User: The target is an HD domain-containing protein from Bacillota, and the design is a 92-residue minibinder.

Target sequence: MERINKILIHLKYIDYLNRNFESEKTRVFCHHDLRHAIDVSRVAYILALEENLNIKKDLIYAAGLLHDIGRWQEYLTGMDHALISAQFAPEILKSCGFTPSEENIICCAIRNHRKERAQNMSLDRILYRSDKLSRPCNECLAIHQCKRFSPREKPKLHY

Starting design: GRFTPRQRRALRAFRRKLAALAARRREFRQRHPDDDGEEGEANDEEFNRGVRRAFNELLAALREDMDEDIRALLRAYKRYYRVNYGIELDFQ

Structure prediction before any mutation:
């Protein structure tokens, strides 16, 4: 987890999360902040353990922490935040001691995390699933405005 | 300079269409918390179709003005949308 803690204090990582926060100030619904990134990482690791996947913990956490770092660009330009996050991630990963091979694995998962049909590796799949499973709907004050829920549907805790 | 008035007019129209598409996508993202679910996928498909349509309209407007400078710019747009939006534009 040493490399993961380096990501958390990396100046670019902090800058991108601050930009996400500013872009989402008026958002009524769930935000794509550090808490979300950590939840995604933890749920992805739980899924890996449940499925007996042989994926290093650092790769799973790095993918989860970095998967939304391009979100502010999507608000400004309409660019795909998964693709932009995958473009921003290599500089941070290299600075934190990840190898080029590890960078490719992580960036592929980030690039593919929005689309079920793009799932080519186990990390891709668990990142995709964990992102959907990590929404904090139980605490959401706007849940009755959320189109993901029918009028009588209650949020469920999955992980 | 580098482009004719007709080429510049077509490019401005294209950029205006892209700006409108980006604005609609931005508004959707602000108002829909599940931007990666079925509604998010449908919004992505709508955006992608809009970009492809705008690009095809640009190609049609440039059909008789297709010099090498314009071809280079269109190839740059193709690469730009593939890399940043995941959209494959039909141009060689």
């Amino acid at each position: 987890m040493e490399r993961i803690n380096k990501i958390l204090i990396h100046l670019k990582y902090i800058d991108y999360l601050n930009r996400n926060f500013e872009s989402e100030k008026t958002r009524v619904f769930c935000h794509h902040d550090l808490r979300h990134a950590i939840d995604v990482s933890r749920v992805a690791y739980i899924l890996a353990l449940e499925e007996n996947l042989n994926i290093k913990k650092d790769l799973i956490y790095a993918a989860g922490l970095l998967h939304d770092i391009g979100r502010w660009q999507e608000y400004l330009t309409g660019m795909d935040h998964a693709l932009i996050s995958a473009q921003f991630a290599p500089e941070i990963l290299k600075s934190c001691g990840f190898t080029p091979s590890e960078e490719n694995i992580i960036c592929c998962a980030i690039r593919n995390h929005r689309k079920e049909r793009a799932q080519n590796m186990s990390l891709d799949r668990i990142l995709y699933r964990s992102d959907k499973l990590s929404r904090p709907c139980n605490e959401c004050l706007a849940i009755h405005q959320c189109k993901r829920f029918s009028p009588r549907e209650k949020p469920k805790l999955h992980y | 300079g580098r482009f004719t008035p007709r080429q510049r007019r077509a490019l401005r129209a294209f950029r205006r269409k892209l700006a409108a598409l980006a604005a609609r996508r931005r508004e959707f993202r602000q108002r829909h918390p599940d931007d990666d679910g079925e509604e998010g996928e449908a919004n992505d498909e709508e955006f992608n179709r809009g970009v492809r349509r705008a690009f095809n309209e640009l190609l049609a407007a440039l059909r008789e003005d297709m010099d090498e400078d314009i071809r280079a710019l269109l190839r740059a747009y193709k690469r730009y949308y593939r890399v940043n939006y995941g959209i494959e534009l039909d141009f060689q």

How does the binder sit?

Reply: Helix 1 lies against target E74, Y75 and G78. The following loop reaches target F29, R135 and C146 to R148, helix 2 meets target R114 and K147, and helix 3 rests around target M79. All structures and binding effects here are computed predictions, not measurements.

User: What does P33D do in the first round?

Reply: Loop residue P33 rests on target F29 and C146, with a backbone hydrogen bond to target R27. The edit is predicted to be neutral, so the starting design remains the current lead. D33 forms salt bridges with target R135 and R148, which may offset the lost packing.

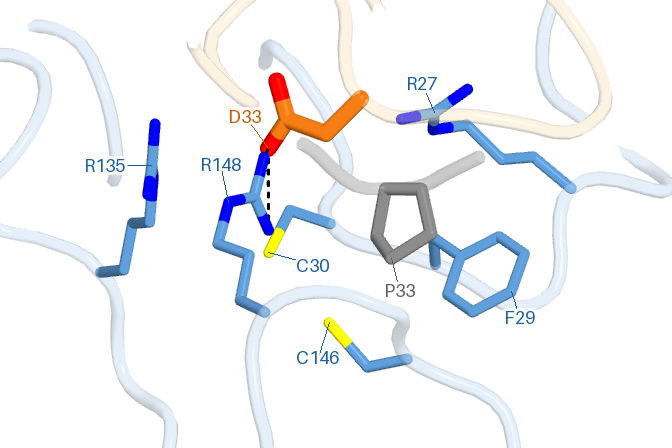
P33D near target F29, R135, C146 and R148, with the old side chain gray, the new one orange and target residues blue. These views use one predicted model apiece and draw its polar contacts as dashes; a bond that most other predictions lack is treated as absent in the text.

User: What about Y80E, in helix 3?

Reply: Y80 lies against target M79. The predicted effect is positive, and this becomes the current lead. E80 only grazes M79, so the contacts don't explain the gain.

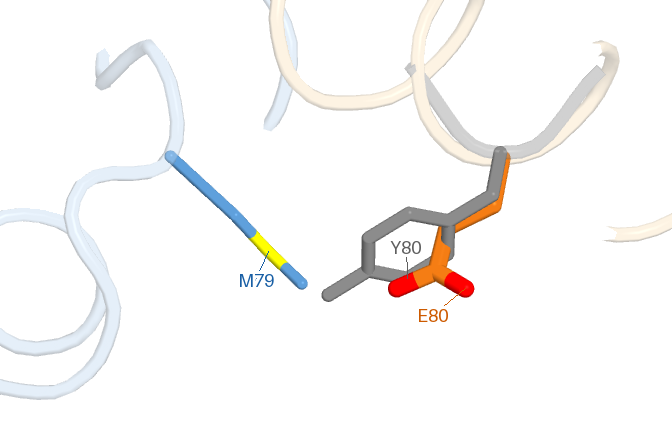
Y80E beside target M79.

User: And adding A22H/Y85R?

Reply: A22 in helix 1 touches target T77. Y85 in helix 3 hydrogen-bonds to that residue's backbone and covers target G78 and M79. The pair is predicted to be strongly deleterious. No reliable pose emerges; crowding at 22 or a new charge at 85 could be responsible.

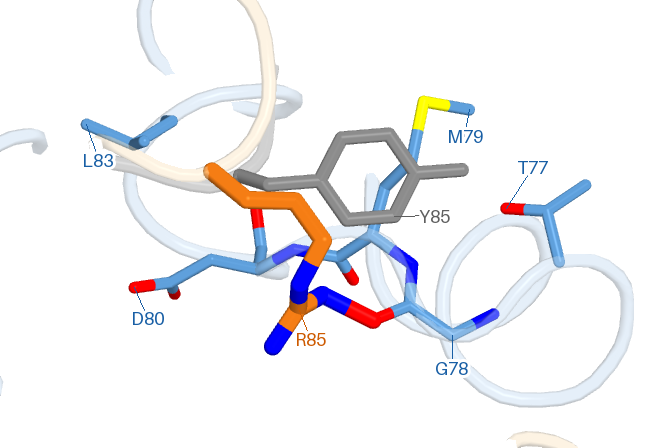
Y85R with target T77, G78 and M79.

User: How does R25T/E39Y fare?

Reply: R25 in helix 1 contacts target G78 and hydrogen-bonds to its backbone, while E39 in helix 2 forms a salt bridge with target K147. This variant is predicted to bind much more weakly. Its placement is uncertain, but threonine probably lacks arginine's reach, and tyrosine offers lysine no opposite charge.

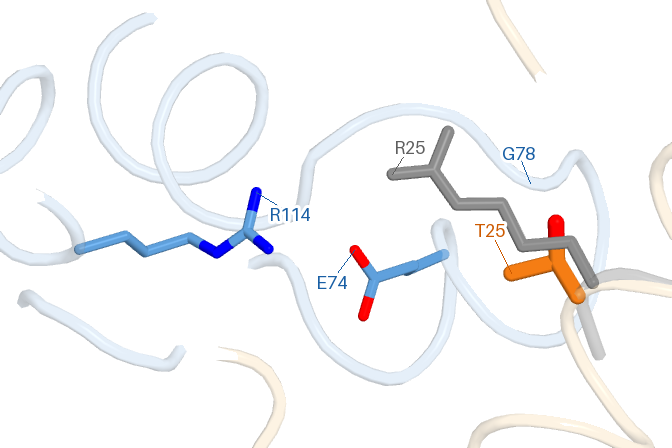
R25T with target E74, G78 and R114.

User: What happens with F47T?

Reply: F47 in helix 2 just brushes target G78. Predicted binding is essentially unchanged, and the edit is not kept. T47 has no lasting target contact. Binder R26 gains packing against target L76 and T77, perhaps balancing salt bridges lost by binder D35 and D36.

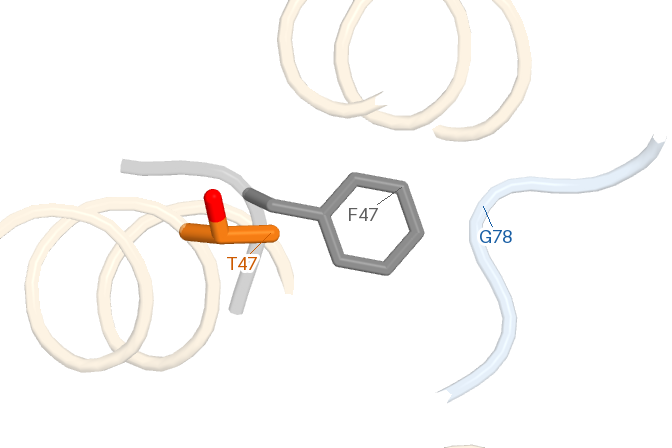
F47T near target G78.

User: And R29Y/G86F?

Reply: R29 in helix 1 pairs with target E74 and makes a backbone hydrogen bond to target R27; loop residue G86 lightly touches target L83. The predicted effect is strongly negative, with no dependable pose. Either ring may be too bulky, or the loop may need glycine's flexibility.

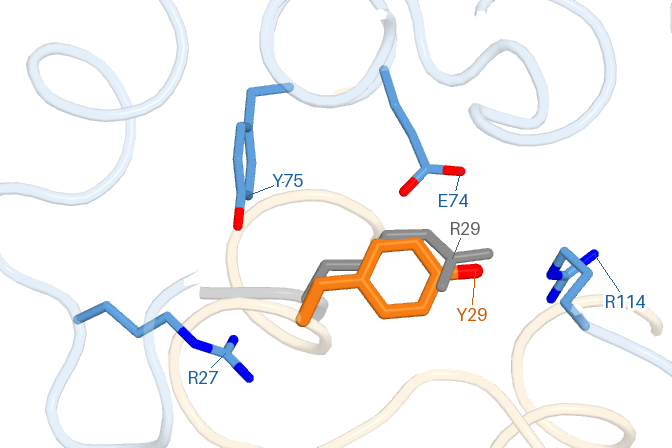
R29Y among target R27, E74, Y75 and R114.

User: What does N84R do alone?

Reply: N84 in helix 3 nestles against target M79 and I84, hydrogen-bonds to target Q87, and bonds backbone to backbone with target D80. The edit is predicted to be highly deleterious. The binder cannot be placed confidently, suggesting that a long, charged side chain fits this site poorly.

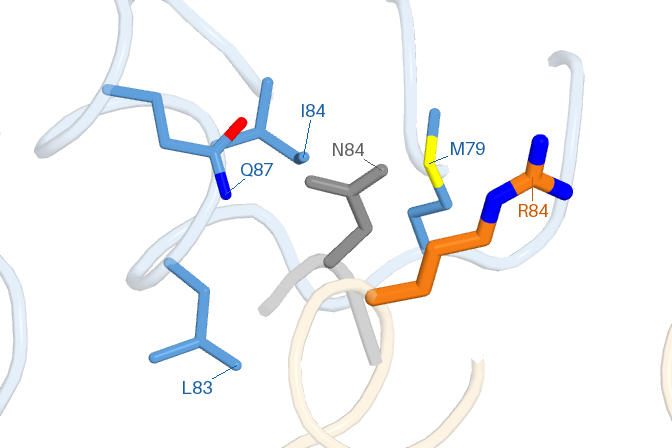
N84R with target M79, I84 and Q87.

User: How about E80P/Y85R?

Reply: E80 skims target M79, and Y85 lies along target T77 to M79. Weaker binding is predicted. P80 rests on M79, but R85 sits near the like-charged target R117, and binder N84 loses its hold on target D80 and I84. Charge repulsion or proline straining helix 3 could each contribute.

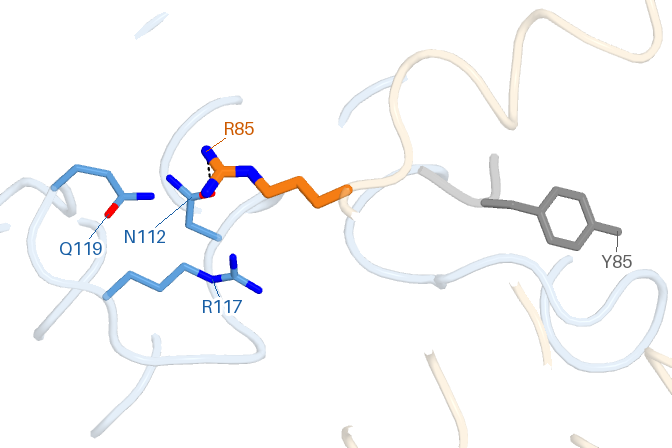
Y85R near target N112, R117 and Q119, with the old binder laid onto the new pose.

User: What comes of R25M/D36E?

Reply: R25 hydrogen-bonds to the backbone of target G78, and loop residue D36 forms salt bridges with target K132, R135 and R148. Together the edits are predicted to be deleterious. M25 scarcely reaches G78, while E36 keeps K132 and R135 but loses R148. Methionine's inability to replace the hydrogen bond is a plausible cause, though this round doesn't isolate it.

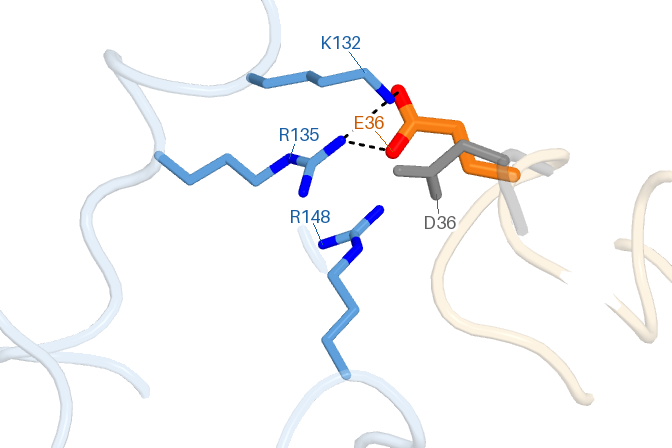
D36E with target K132, R135 and R148.

User: And D36Q by itself?

Reply: This removes the charge that pairs with target K132, R135 and R148. It is predicted to be neutral, so the current lead stands. Q36 hydrogen-bonds to target D131 and the backbone of target H113, which apparently makes up for the salt bridges.

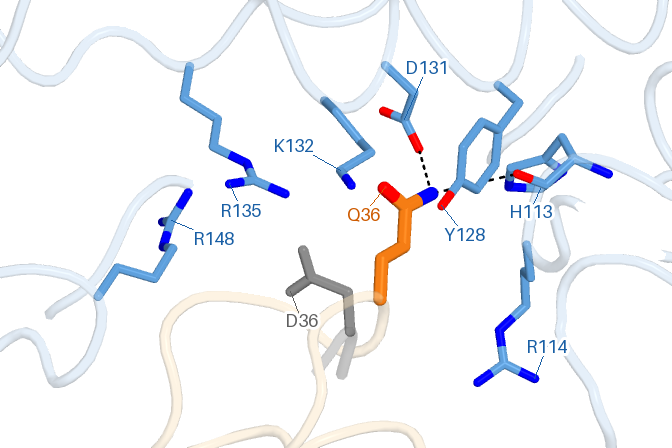
D36Q among target H113, D131, K132 and R135.

User: What about D36T/G86E?

Reply: D36 holds those same salt bridges, and G86 is at the edge of target L83. Here the predicted effect is negative. T36 touches target R114 and Y128 and hydrogen-bonds to target K132; E86 leans on L83 and pairs with target K115. However, binder V83 and N84 lose backbone hydrogen bonds to the target, so the new contacts may come at the cost of seating helix 3.

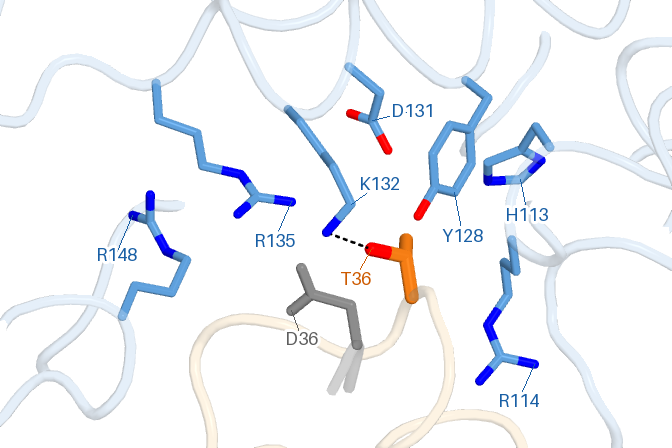
D36T with target R114, Y128 and K132.

User: How does N84I compare with the current lead?

Reply: N84 packs against target M79 and I84 and hydrogen-bonds with target D80 and Q87. Far weaker binding is predicted, without a trustworthy pose. Since both arginine and branched, nonpolar isoleucine fare badly, the site probably favors asparagine's compact polar shape.

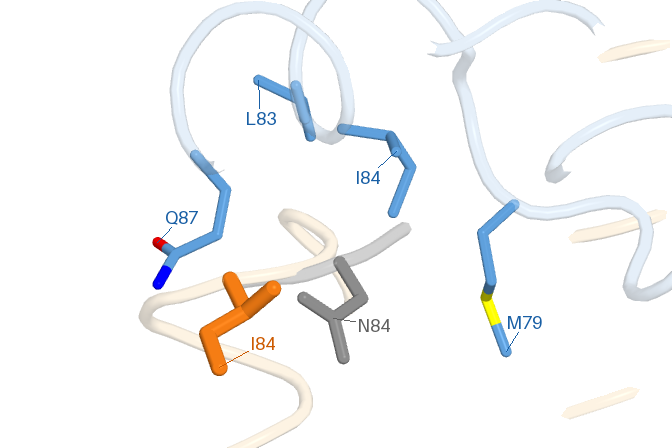
N84I beside target M79, I84 and Q87.

User: And D36R/F47Q?

Reply: D36 faces target K132, R135 and R148, while F47 hardly meets target G78. The combination is predicted to be strongly deleterious, and its pose is unresolved. Arginine is plausibly repelled by that basic patch, although F47Q may also matter.

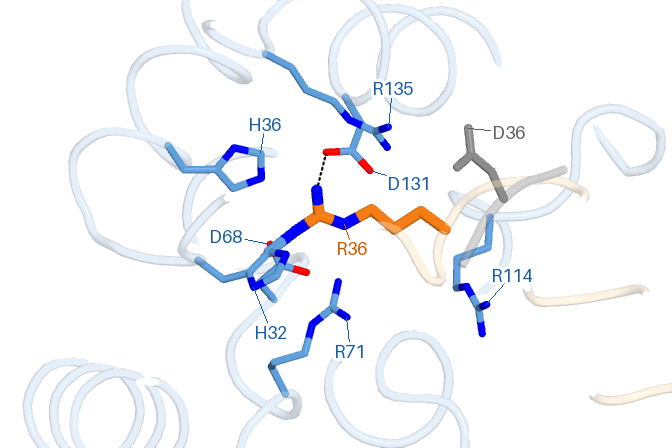
D36R near target R71, R114, D131 and R135.

User: What does Y85S/I87V do?

Reply: Y85 spans target T77 to M79; loop residue I87 has no consistent target contact. The variant is predicted to bind more weakly. S85 only brushes target L83, and V87 still has no steady partner. Serine may be too short to replace tyrosine's packing and hydrogen bond.

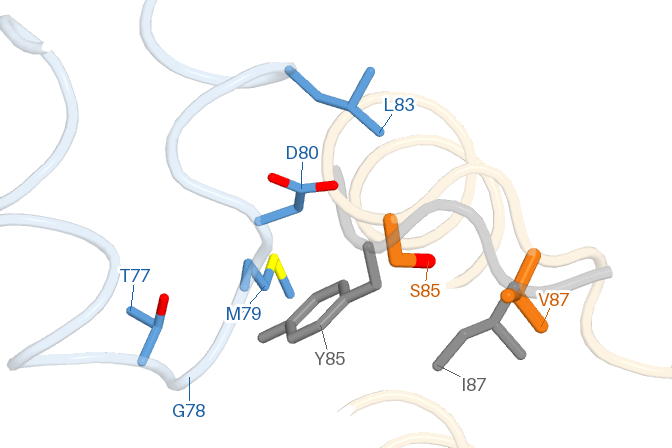
Y85S/I87V with target T77, G78, M79 and L83.

User: How about R29L/Y85Q?

Reply: R29 pairs with target E74 but sits near the positive target R114, and Y85 covers target G78 and M79. The pair is predicted to be strongly beneficial and joins Y80E in the current lead. L29 keeps the backbone bond to target R27 and packs against target E74 and Y75. Q85 stays on M79 and hydrogen-bonds to the backbone of target D80, while binder E80 and Y81 also settle onto M79. Relief of repulsion and closer packing are likely reasons, but neither edit can take sole credit.

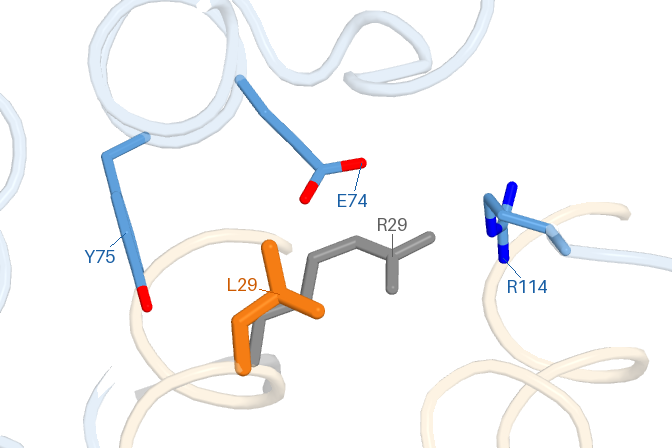
R29L with target E74, Y75 and R114.

User: What follows from Q30L/R31T, in helix 1?

Reply: Q30 lies against target R27 and Y75 and hydrogen-bonds to the backbones of target S23 and R27; R31 grazes target F29. This design is predicted to bind more tightly and becomes the current lead. L30 retains the packing and bonds backbone to backbone with target V28, while T31 remains peripheral. Leucine may better suit the Y75 ring, though the edits are not tested separately.

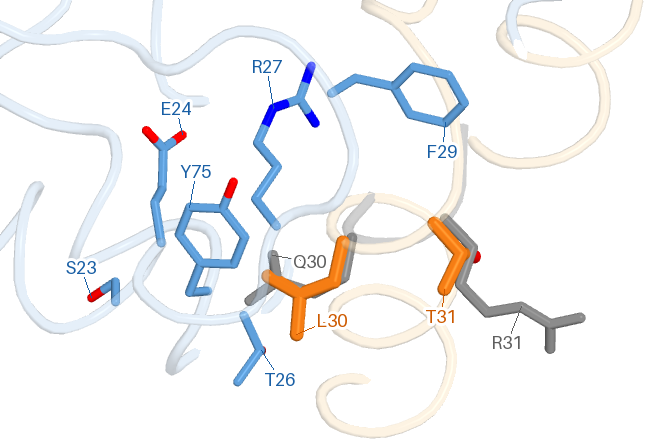
Q30L/R31T near target S23, R27, F29 and Y75.

User: And L30R/H32Y?

Reply: L30 packs against target R27 and Y75, and the binder's loop residue H32 has a backbone hydrogen bond to R27. The predicted effect is negative. R30 shifts onto target T26, while Y32 adds packing and a hydrogen bond with target K147. Both keep their backbone bonds, so losing leucine's packing may outweigh the additions.

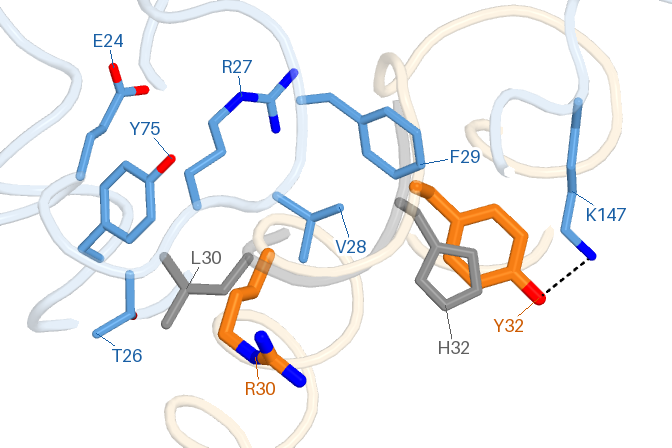
L30R/H32Y with target T26, R27, Y75 and K147.

User: What about D34Y/V83Y?

Reply: Loop residue D34 forms a salt bridge with target R27 and a hydrogen bond with target H32; V83 in helix 3 rests on target Q87. These edits are predicted to be deleterious. Y34 lies against target R135 and R148, and Y83 makes only glancing contact with target L83 and Q87. The rings seem not to repay the lost charge pairing and fit.

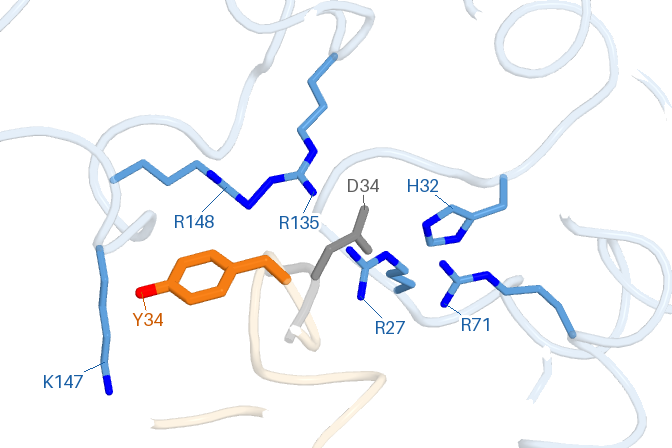
D34Y among target R27, H32, R135 and R148.

User: Which design is best overall?

Reply: The one carrying R29L/Q30L/R31T/Y80E/Y85Q. It has a confidently modelled interface and is predicted to bind much more tightly than the start.

Final design: GRFTPRQRRALRAFRRKLAALAARRREFLLTHPDDDGEEGEANDEEFNRGVRRAFNELLAALREDMDEDIRALLRAYKREYRVNQGIELDFQ

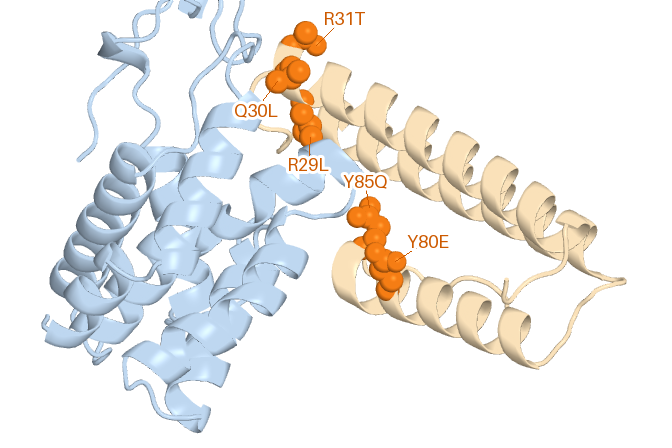
The final complex, with the target pale blue, the binder pale orange and side chains that differ from the start as orange spheres.

User: What does this target want from a binder?

Reply: In helix 1, the predictions favor leucines at 29 and 30 against target Y75, with arginine at 25 reaching target E74 and G78. In helix 3, they favor asparagine at 84 and glutamine at 85, both touching target M79 and bonding to the backbone of target D80, plus glutamate over tyrosine at 80. Between these patches, acidic binder residues 34, 35, 36, 39 and 44 face the target's arginines and lysines, though glutamine is tolerated at 36.

The clearest edits to avoid are arginine or isoleucine at 84. With less certainty, because they come in pairs, the predictions also disfavor arginine at 30, 36 or 85, serine at 85, threonine or methionine at 25, and tyrosine at 29 or 34.